The starting design was an antibody Fv that sat on a loop-rich surface of its target, a condensation domain-containing protein from Actinomycetes.

Target sequence: MRVWSIDQAPRSTLYGAPVEATILLEDTDDLDRADLPLVAEVLGRIDHYLETALHFVREAVAADPALFGLTEAKSQPYLRLPAADFPLDSPQLNFYLDEWHLHFAEGRLPICDPYGLAVVFDGQQPLRVEDLSDATPIDPDTTEIPGRQNS

Starting design: VH: QVQLQQSGPRLVRPSQTLSLTCAISGDSIGKRRDALSWIRQSPSRGLEWLGRTYYTPLWEDDYAVSVKSRITVNPDTSRNQFTLQLNSVTPEDTALYYCARGDRSSSGSRSVLDYWGQGTLVTVSS VL: QSALTQPASVSGSPGQSITISCTGTSSDVTYMNFISWYQQHPDKAPKVLLYEVSKRPSGVSSRFSGSKSGNTASLTISGLQAEDQADYHCSSKASNFTLVFGGGTKLTVL

Predicted starting complex, target first:
């Protein structure tokens, strides 16, 4: 797997912090295989996609709290929040060849222990919430590109 | 600049309650994703994370198993401070106590302790 | 005992590189991607050097670098200086939204 980090991480007004982004390509060194126009769209509208993802998770919790490790009673305080205040934190973006993930590396929902959760997008549309509690941590070789913050 | 200033007694008798205060300047507490933590340090156990309180729709608490039955962390947004209360102390609770807060603007993570108080050495003895 | 194991001490000479290890010893080792490193000089509070294995906060020297292999994280200090003589602590997320620290490592320069 080849990994490229985006050097100029967009700053989210919603989170008051930079949102780091990574492009992960399994079978190629050719960055042109990535959907770079989509990457630019997401980075250029970071708060829009963060709010979209938060709303998506909140609706999913409302539909079936047990999938998130919540009783109906425990879910109610979270469901009364505006979606933008939903308790998911430390957002990161992972762009793959065919989809991208908005990974909240921290959060108060029980499902977030230990790796957080991810909202999987196809283009501009959220498709599903990914439970990361059984996932193998991503530990790829790091390749520098213009704008990488570390190494 | 965010600064954390600790206060509280330095000597506590066994079976009493240890109470420490951490006052914050340069930023308000109680913003979304705010996490306010207590850590202690002793020669025998090194650094030991005791617990924290999170601001969500409610202040929610996470405590280390070793102290969970005795600890309370209380935020006080009107005074911009938070407190540690540790009940039923023994000489094993003698330690240097720190408060800490994560730098949400730097990493977006509450698990990183970027700001620390100066430390308060608390001795538990009769 | 700590779920994270560090050597009690390490030493090195000025200008050399040294490495301090932090090894997970429980089922919580899957959190090794969230290892942070703290430097602590005598009579001072700890200061964060690294987070999420290898990321440096603003203002931390590039002489400090981090890596991970399996359940062991490593802090490397290159170009060792007298001012690097301090205690070094690793920390990680643990289960049930808690945090843990390693036992600490005393670095002696010379």
């Amino acid at each position: 797997m080849r990994v490229w980090s985006i050097d100029q991480a967009p700053r989210s007004t919603l989170y008051g912090a930079p949102v780091e982004a990574t492009i992960l390509l399994e079978d190629t060194d050719d960055l042109d295989r990535a959907d770079l126009p989509l990457v630019a769209e997401v980075l250029g509208r970071i708060d829009h996609y963060l709010e979209t993802a938060l709303h998506f998770v909140r609706e999913a919790v409302a539909a079936d709290p047990a999938l998130f490790g919540l009783t109906e009673a425990k879910s109610q305080p979270y469901l009364r929040l505006p979606a933008a205040d939903f308790p998911l934190d430390s957002p990161q973006l992972n762009f793959y060849l065919d989809e991208w993930h908005l990974h909240f590396a921290e959060g108060r929902l029980p499902i977030c222990d230990p790796y957080g959760l991810a909202v999987v997008f196809d283009g501009q549309q959220p498709l599903r919430v990914e439970d990361l509690s059984d996932a193998t941590p991503i530990d790829p070789d790091t390749t520098e590109i213009p704008g990488r913050q570390n190494s | 600049q965010v600064q954390l200033q600790q206060s509280g007694p330095r000597l506590v008798r066994p079976s009493q309650t240890l109470s420490l205060t951490c006052a914050i300047s340069g930023d308000s507490i109680g913003k979304r994703r705010d996490a306010l933590s207590w850590i202690r340090q002793s020669p025998s156990r090194g650094l030991e994370w005791l617990g924290r309180t999170y601001y969500t729709p409610l202040w929610e608490d996470d405590y280390a198993v070793s102290v969970k039955s005795r600890i309370t962390v209380n935020p006080d947004t009107s005074r911009n401070q938070f407190t540690l209360q540790l009940n039923s102390v023994t000489p094993e609770d003698t330690a240097l106590y720190y408060c800490a807060r994560g730098d949400r603007s730097s990493s977006g993570s509450r698990s990183v302790l970027d700001y620390w108080g100066q430390g308060t050495l608390v001795t538990v003895s009769s | 005992q700590s779920a994270l194991t560090q050597p009690a001490s390490v030493s090195g000479s000025p200008g050399q590189s040294i490495t301090i290890s932090c090894t997970g010893t429980s089922s919580d080792v899957t959190y090794m991607n969230f290892i942070s490193w703290y430097q602590q000089h005598p009579d001072k509070a700890p200061k964060v050097l690294l987070y999420e294995v290898s990321k440096r906060p603003s203002g931390v020297s590039s002489r400090f670098s981090g890596s991970k292999s399996g359940n062991t994280a490593s802090l490397t200090i290159s170009g060792l200086q007298a001012e690097d003589q301090a205690d070094y602590h690793c920390s990680s997320k643990a289960s049930n939204f808690t945090l843990v620290f390693g036992g600490g490592t005393k670095l002696t320069v010379l």

All structures and binding effects here were computed, not measured. Numbering is sequential along each chain, and binder residues are marked heavy or light.

Heavy R32 and R33 lay against target D85 and D89, respectively, while heavy E60 and D62 formed salt bridges with target R108. Light T30, Y31 and F34 covered the target stretch from D113 to Y115.

Trial 1, heavy R33G, was predicted to be very helpful and became the working design. Glycine gave up a salt bridge to target D89 and contacts with target L14 and Y15. However, neighboring heavy R32 now lay against target Y15 and hydrogen-bonded to it and to the target L88 backbone. Extra room or backbone freedom probably let this arginine settle better.

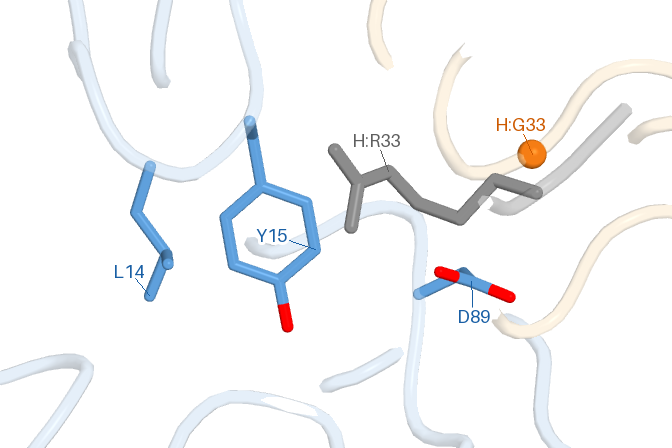
Heavy R33G, with the old side chain gray, the new residue orange and target L14, Y15 and D89 blue. Throughout, dashed lines are the polar contacts of just the one model drawn; the text counts only contacts that most of the models share.

Trial 2, heavy S109Q + light F97I, was strongly disfavored by the calculation. Heavy 109 remained marginal near target E106, but light I97 lost the contact with target R108. Flat rings pack well against arginine, so losing one may explain the result, though the mutations were not separated.

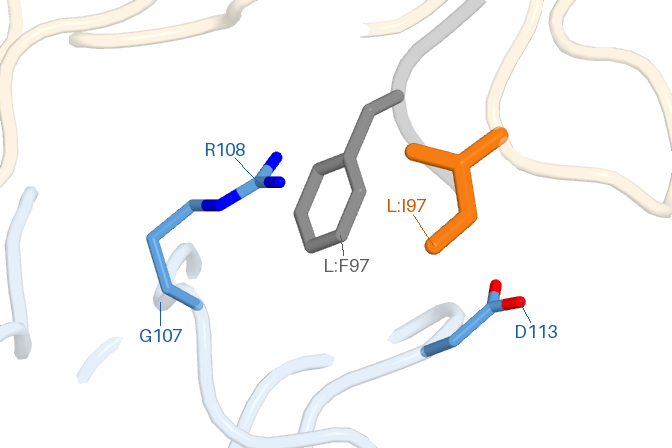
Light F97I with target G107, R108 and D113.

In trial 3, heavy R52D+R110S had a large negative predicted effect. Aspartate removed a positive charge near target R108 without making a lasting contact, and serine lost the packing and backbone hydrogen bond to target E106. The binder shifted, and heavy R32 let go of target Y15 and F86. Any relief of repulsion was apparently outweighed.

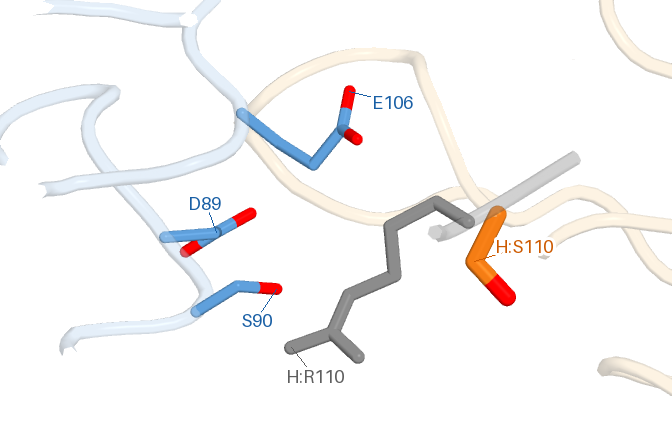
Heavy R110S with target D89, S90 and E106.

Heavy P57R, in trial 4, was predicted to be very harmful. Arginine kept proline's contact with target D85 and reached target L81, but heavy R32, T56 and L58 lost packing against target D85, R108 and P77, respectively. Proline's rigid backbone may have held the loop in position.

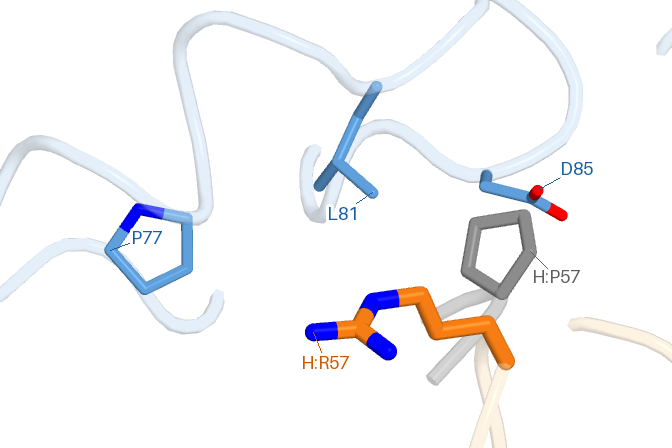
Heavy P57R with target P77, L81 and D85.

Trial 5 tried heavy P57Y, and the predicted effect was negative. Tyrosine spread over target L81, D85 and P87, yet heavy R32 and T56 lost the same packing as with arginine. Both substitutions suggested that loop shape mattered more here than added surface.

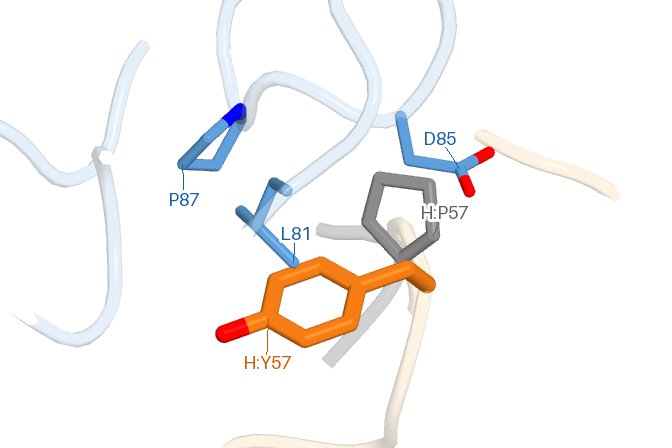
Heavy P57Y with target L81, D85 and P87.

Trial 6, heavy R52Y, was disfavored. Tyrosine removed the like charge beside target R108 but only grazed that residue. Heavy R110 now approached target R108 while pairing with target E106, and heavy L58 left target P77 and Y78. The repulsion seemed merely to have moved, at a cost in packing.

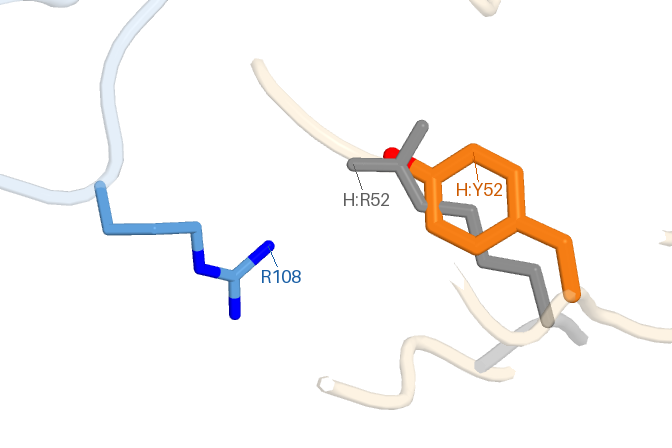
Heavy R52Y with target R108.

For light Y31F+N33H, in trial 7, the predicted effect was strongly negative. Phenylalanine still rested on target P114 but lacked the hydroxyl to bond with target D113. Histidine traded a hydrogen bond to target Y115 for contact with target P137. Either lost bond could have mattered.

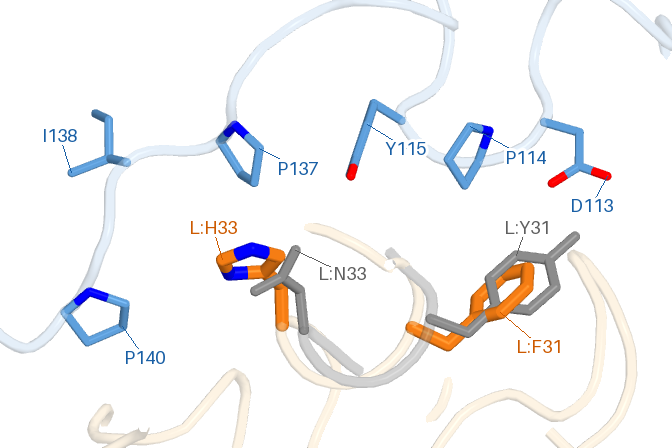
Light Y31F+N33H with target D113, P114, Y115 and P137.

Trial 8, heavy R32N+T56W, was predicted to be harmful. Arginine had contacted target Y15, bonded to the target backbone at A84, F86 and L88, and formed salt bridges with target D85 and D89. The shorter asparagine bonded only to target D85. Tryptophan made broad contact with the same loop, but heavy L58 lost target P77 and Y78, and the gains apparently fell short.

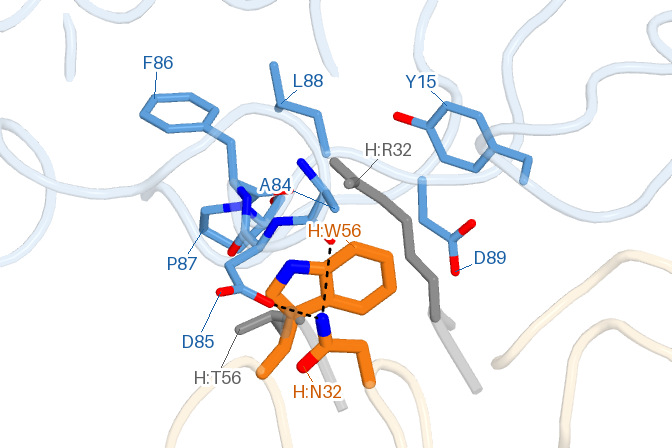
Heavy R32N+T56W with target Y15 and the stretch from A84 to D89.

In trial 9, light F34D+N96D was heavily disfavored. Light D34 gave up the ring's packing on target P114 and Y115 and sat near target E106. Light D96 bonded through its backbone to target D113 but also brought a like charge close. Both placed acid beside acid, a probable source of repulsion.

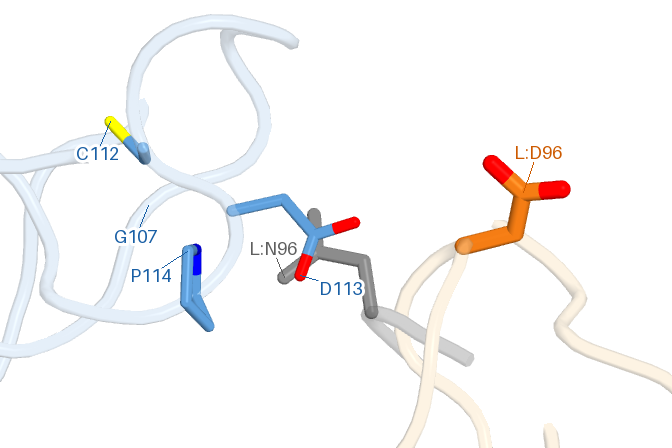
Light N96D with target G107, C112, D113 and P114.

Trial 10, heavy S107G + light T30K, had a positive predicted effect, and both mutations joined the working design. Glycine surrendered only glancing contacts. Where threonine had skimmed target P114 and Y115, the longer lysine lay against them and bonded to the target S133 backbone. That reach was a plausible benefit, although the pose also shifted and neither mutation was tested alone.

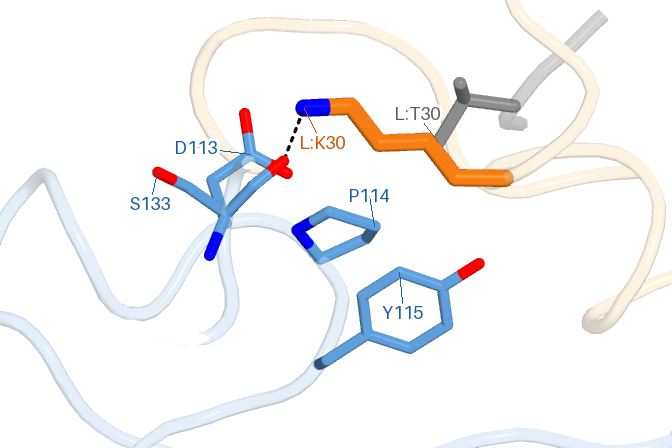
Light T30K with target D113, P114, Y115 and S133.

Heavy L58Q + light Y31V, in trial 11, was predicted to be very harmful. Polar glutamine abandoned the hydrophobic patch of target P77, Y78 and L81, while valine exchanged target D113 and P114 for Y115. The binder moved, and heavy E60 lost target Y78. Damage to either patch could have contributed.

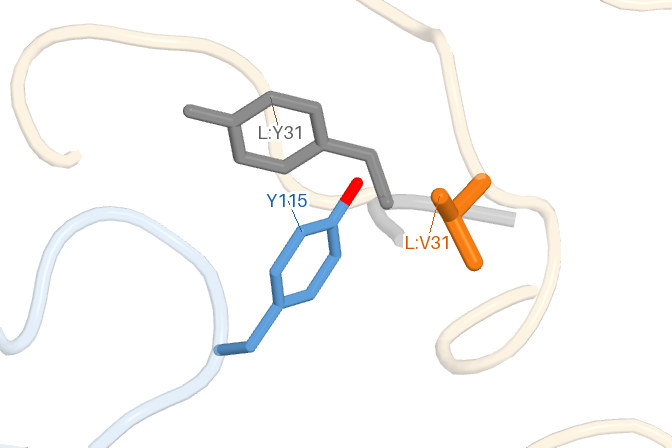
Light Y31V with target Y115, the old binder overlaid on the new pose.

Trial 12 combined heavy T56N+R110P, which the calculation disfavored. Asparagine kept target P87 but left target R108 for L88 and D89. Proline stayed against target E106 without the earlier backbone hydrogen bond. In the shifted pose, heavy L58 came off its whole hydrophobic patch, possibly the main cost.

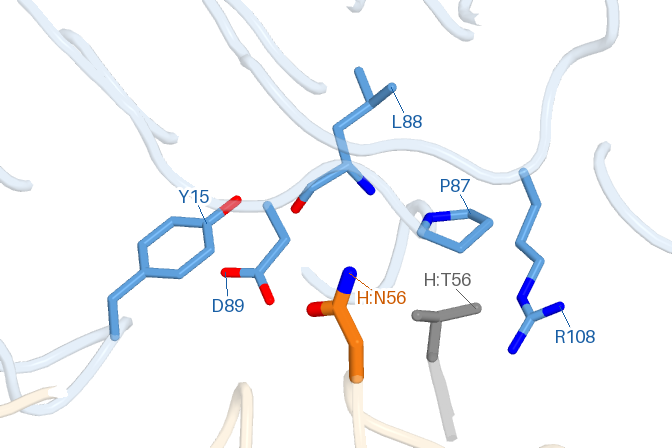
Heavy T56N with target P87, L88, D89 and R108.

Trial 13, heavy G102A+R110P, was predicted to be helpful and was carried into the working design. Heavy 102 made no lasting target contact before or after, and proline again kept only the packing on target E106. As the pose adjusted, heavy R104 bonded to target S90 and the heavy S105 backbone to target R11. Both mutations restrict backbone motion, so together they may have steadied a useful loop shape.

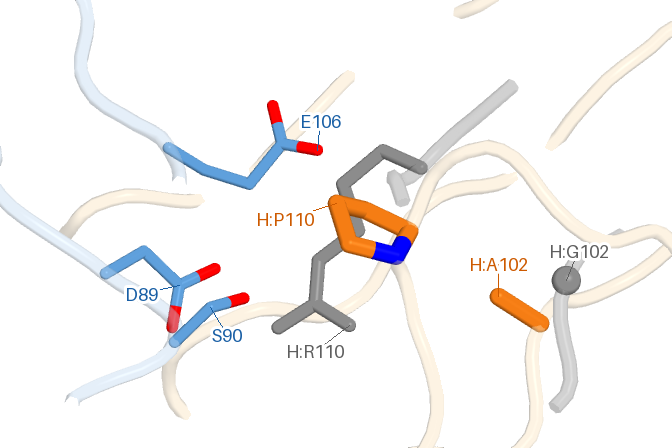
Heavy G102A+R110P with target D89, S90 and E106.

In trial 14, light K30R+F97Y was predicted to be harmless but offered no clear gain, and it was not kept. Both residues preserved packing, arginine on target P114 and Y115 and tyrosine on target R108. They added hydrogen bonds to the target backbone at S133 and from G107 to L109, while the ring lost contact with target D113. The contacts did not explain why the new bonds brought no benefit.

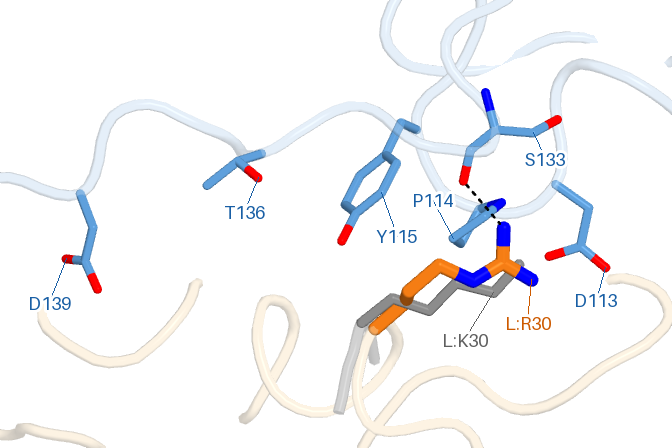
Light K30R with target P114, Y115 and S133.

Trial 15, light N96K, had a neutral predicted effect, leaving the working design unchanged. Both asparagine and lysine bonded to target D113 through their backbone, which probably explains why the swap mattered little.

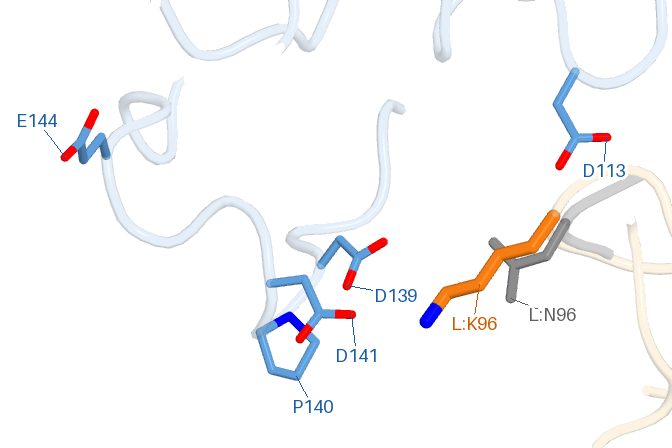
Light N96K with target D113, D139, D141 and E144.

The best design overall came from trial 13 and carried heavy R33G+G102A+S107G+R110P with light T30K. The calculation strongly favored it over the start and modelled its interface with confidence.

Final design: VH: QVQLQQSGPRLVRPSQTLSLTCAISGDSIGKRGDALSWIRQSPSRGLEWLGRTYYTPLWEDDYAVSVKSRITVNPDTSRNQFTLQLNSVTPEDTALYYCARADRSSGGSPSVLDYWGQGTLVTVSS VL: QSALTQPASVSGSPGQSITISCTGTSSDVKYMNFISWYQQHPDKAPKVLLYEVSKRPSGVSSRFSGSKSGNTASLTISGLQAEDQADYHCSSKASNFTLVFGGGTKLTVL

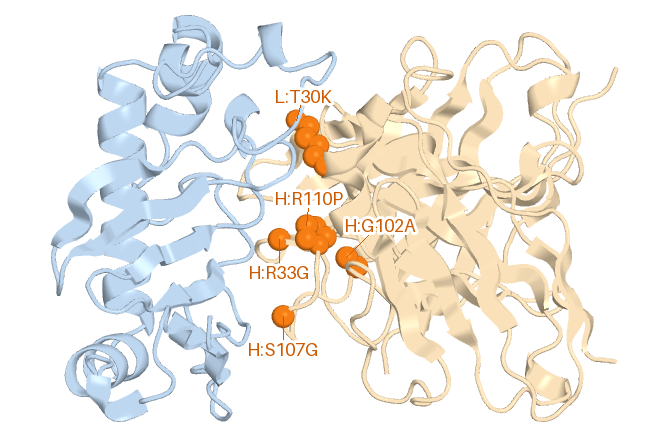
The final complex, with the target pale blue, the binder pale orange and side chains that differ from the start as orange spheres.

Against this target, the predictions favored arginine at heavy 32, reaching target Y15 and the loop around target D85, with glycine beside it at heavy 33. They preferred proline at heavy 57 and hydrophobic leucine at heavy 58, against target P77, Y78 and L81. Acidic heavy E60 and D62, never varied, paired with target R108, which also took an aromatic ring at light 97. Target D113 to Y115 appeared to suit a long basic residue at light 30, tyrosine at light 31, a hydrogen-bonding asparagine at light 33 and a ring at light 34. Heavy A102 and P110 were favored together, and many of these preferences likewise rested on paired mutations.

The predictions argued against placing acids near target E106 or D113, stripping the light chain's contacting rings and hydrogen bonds, and gaining local contacts at the expense of heavy R32 or L58.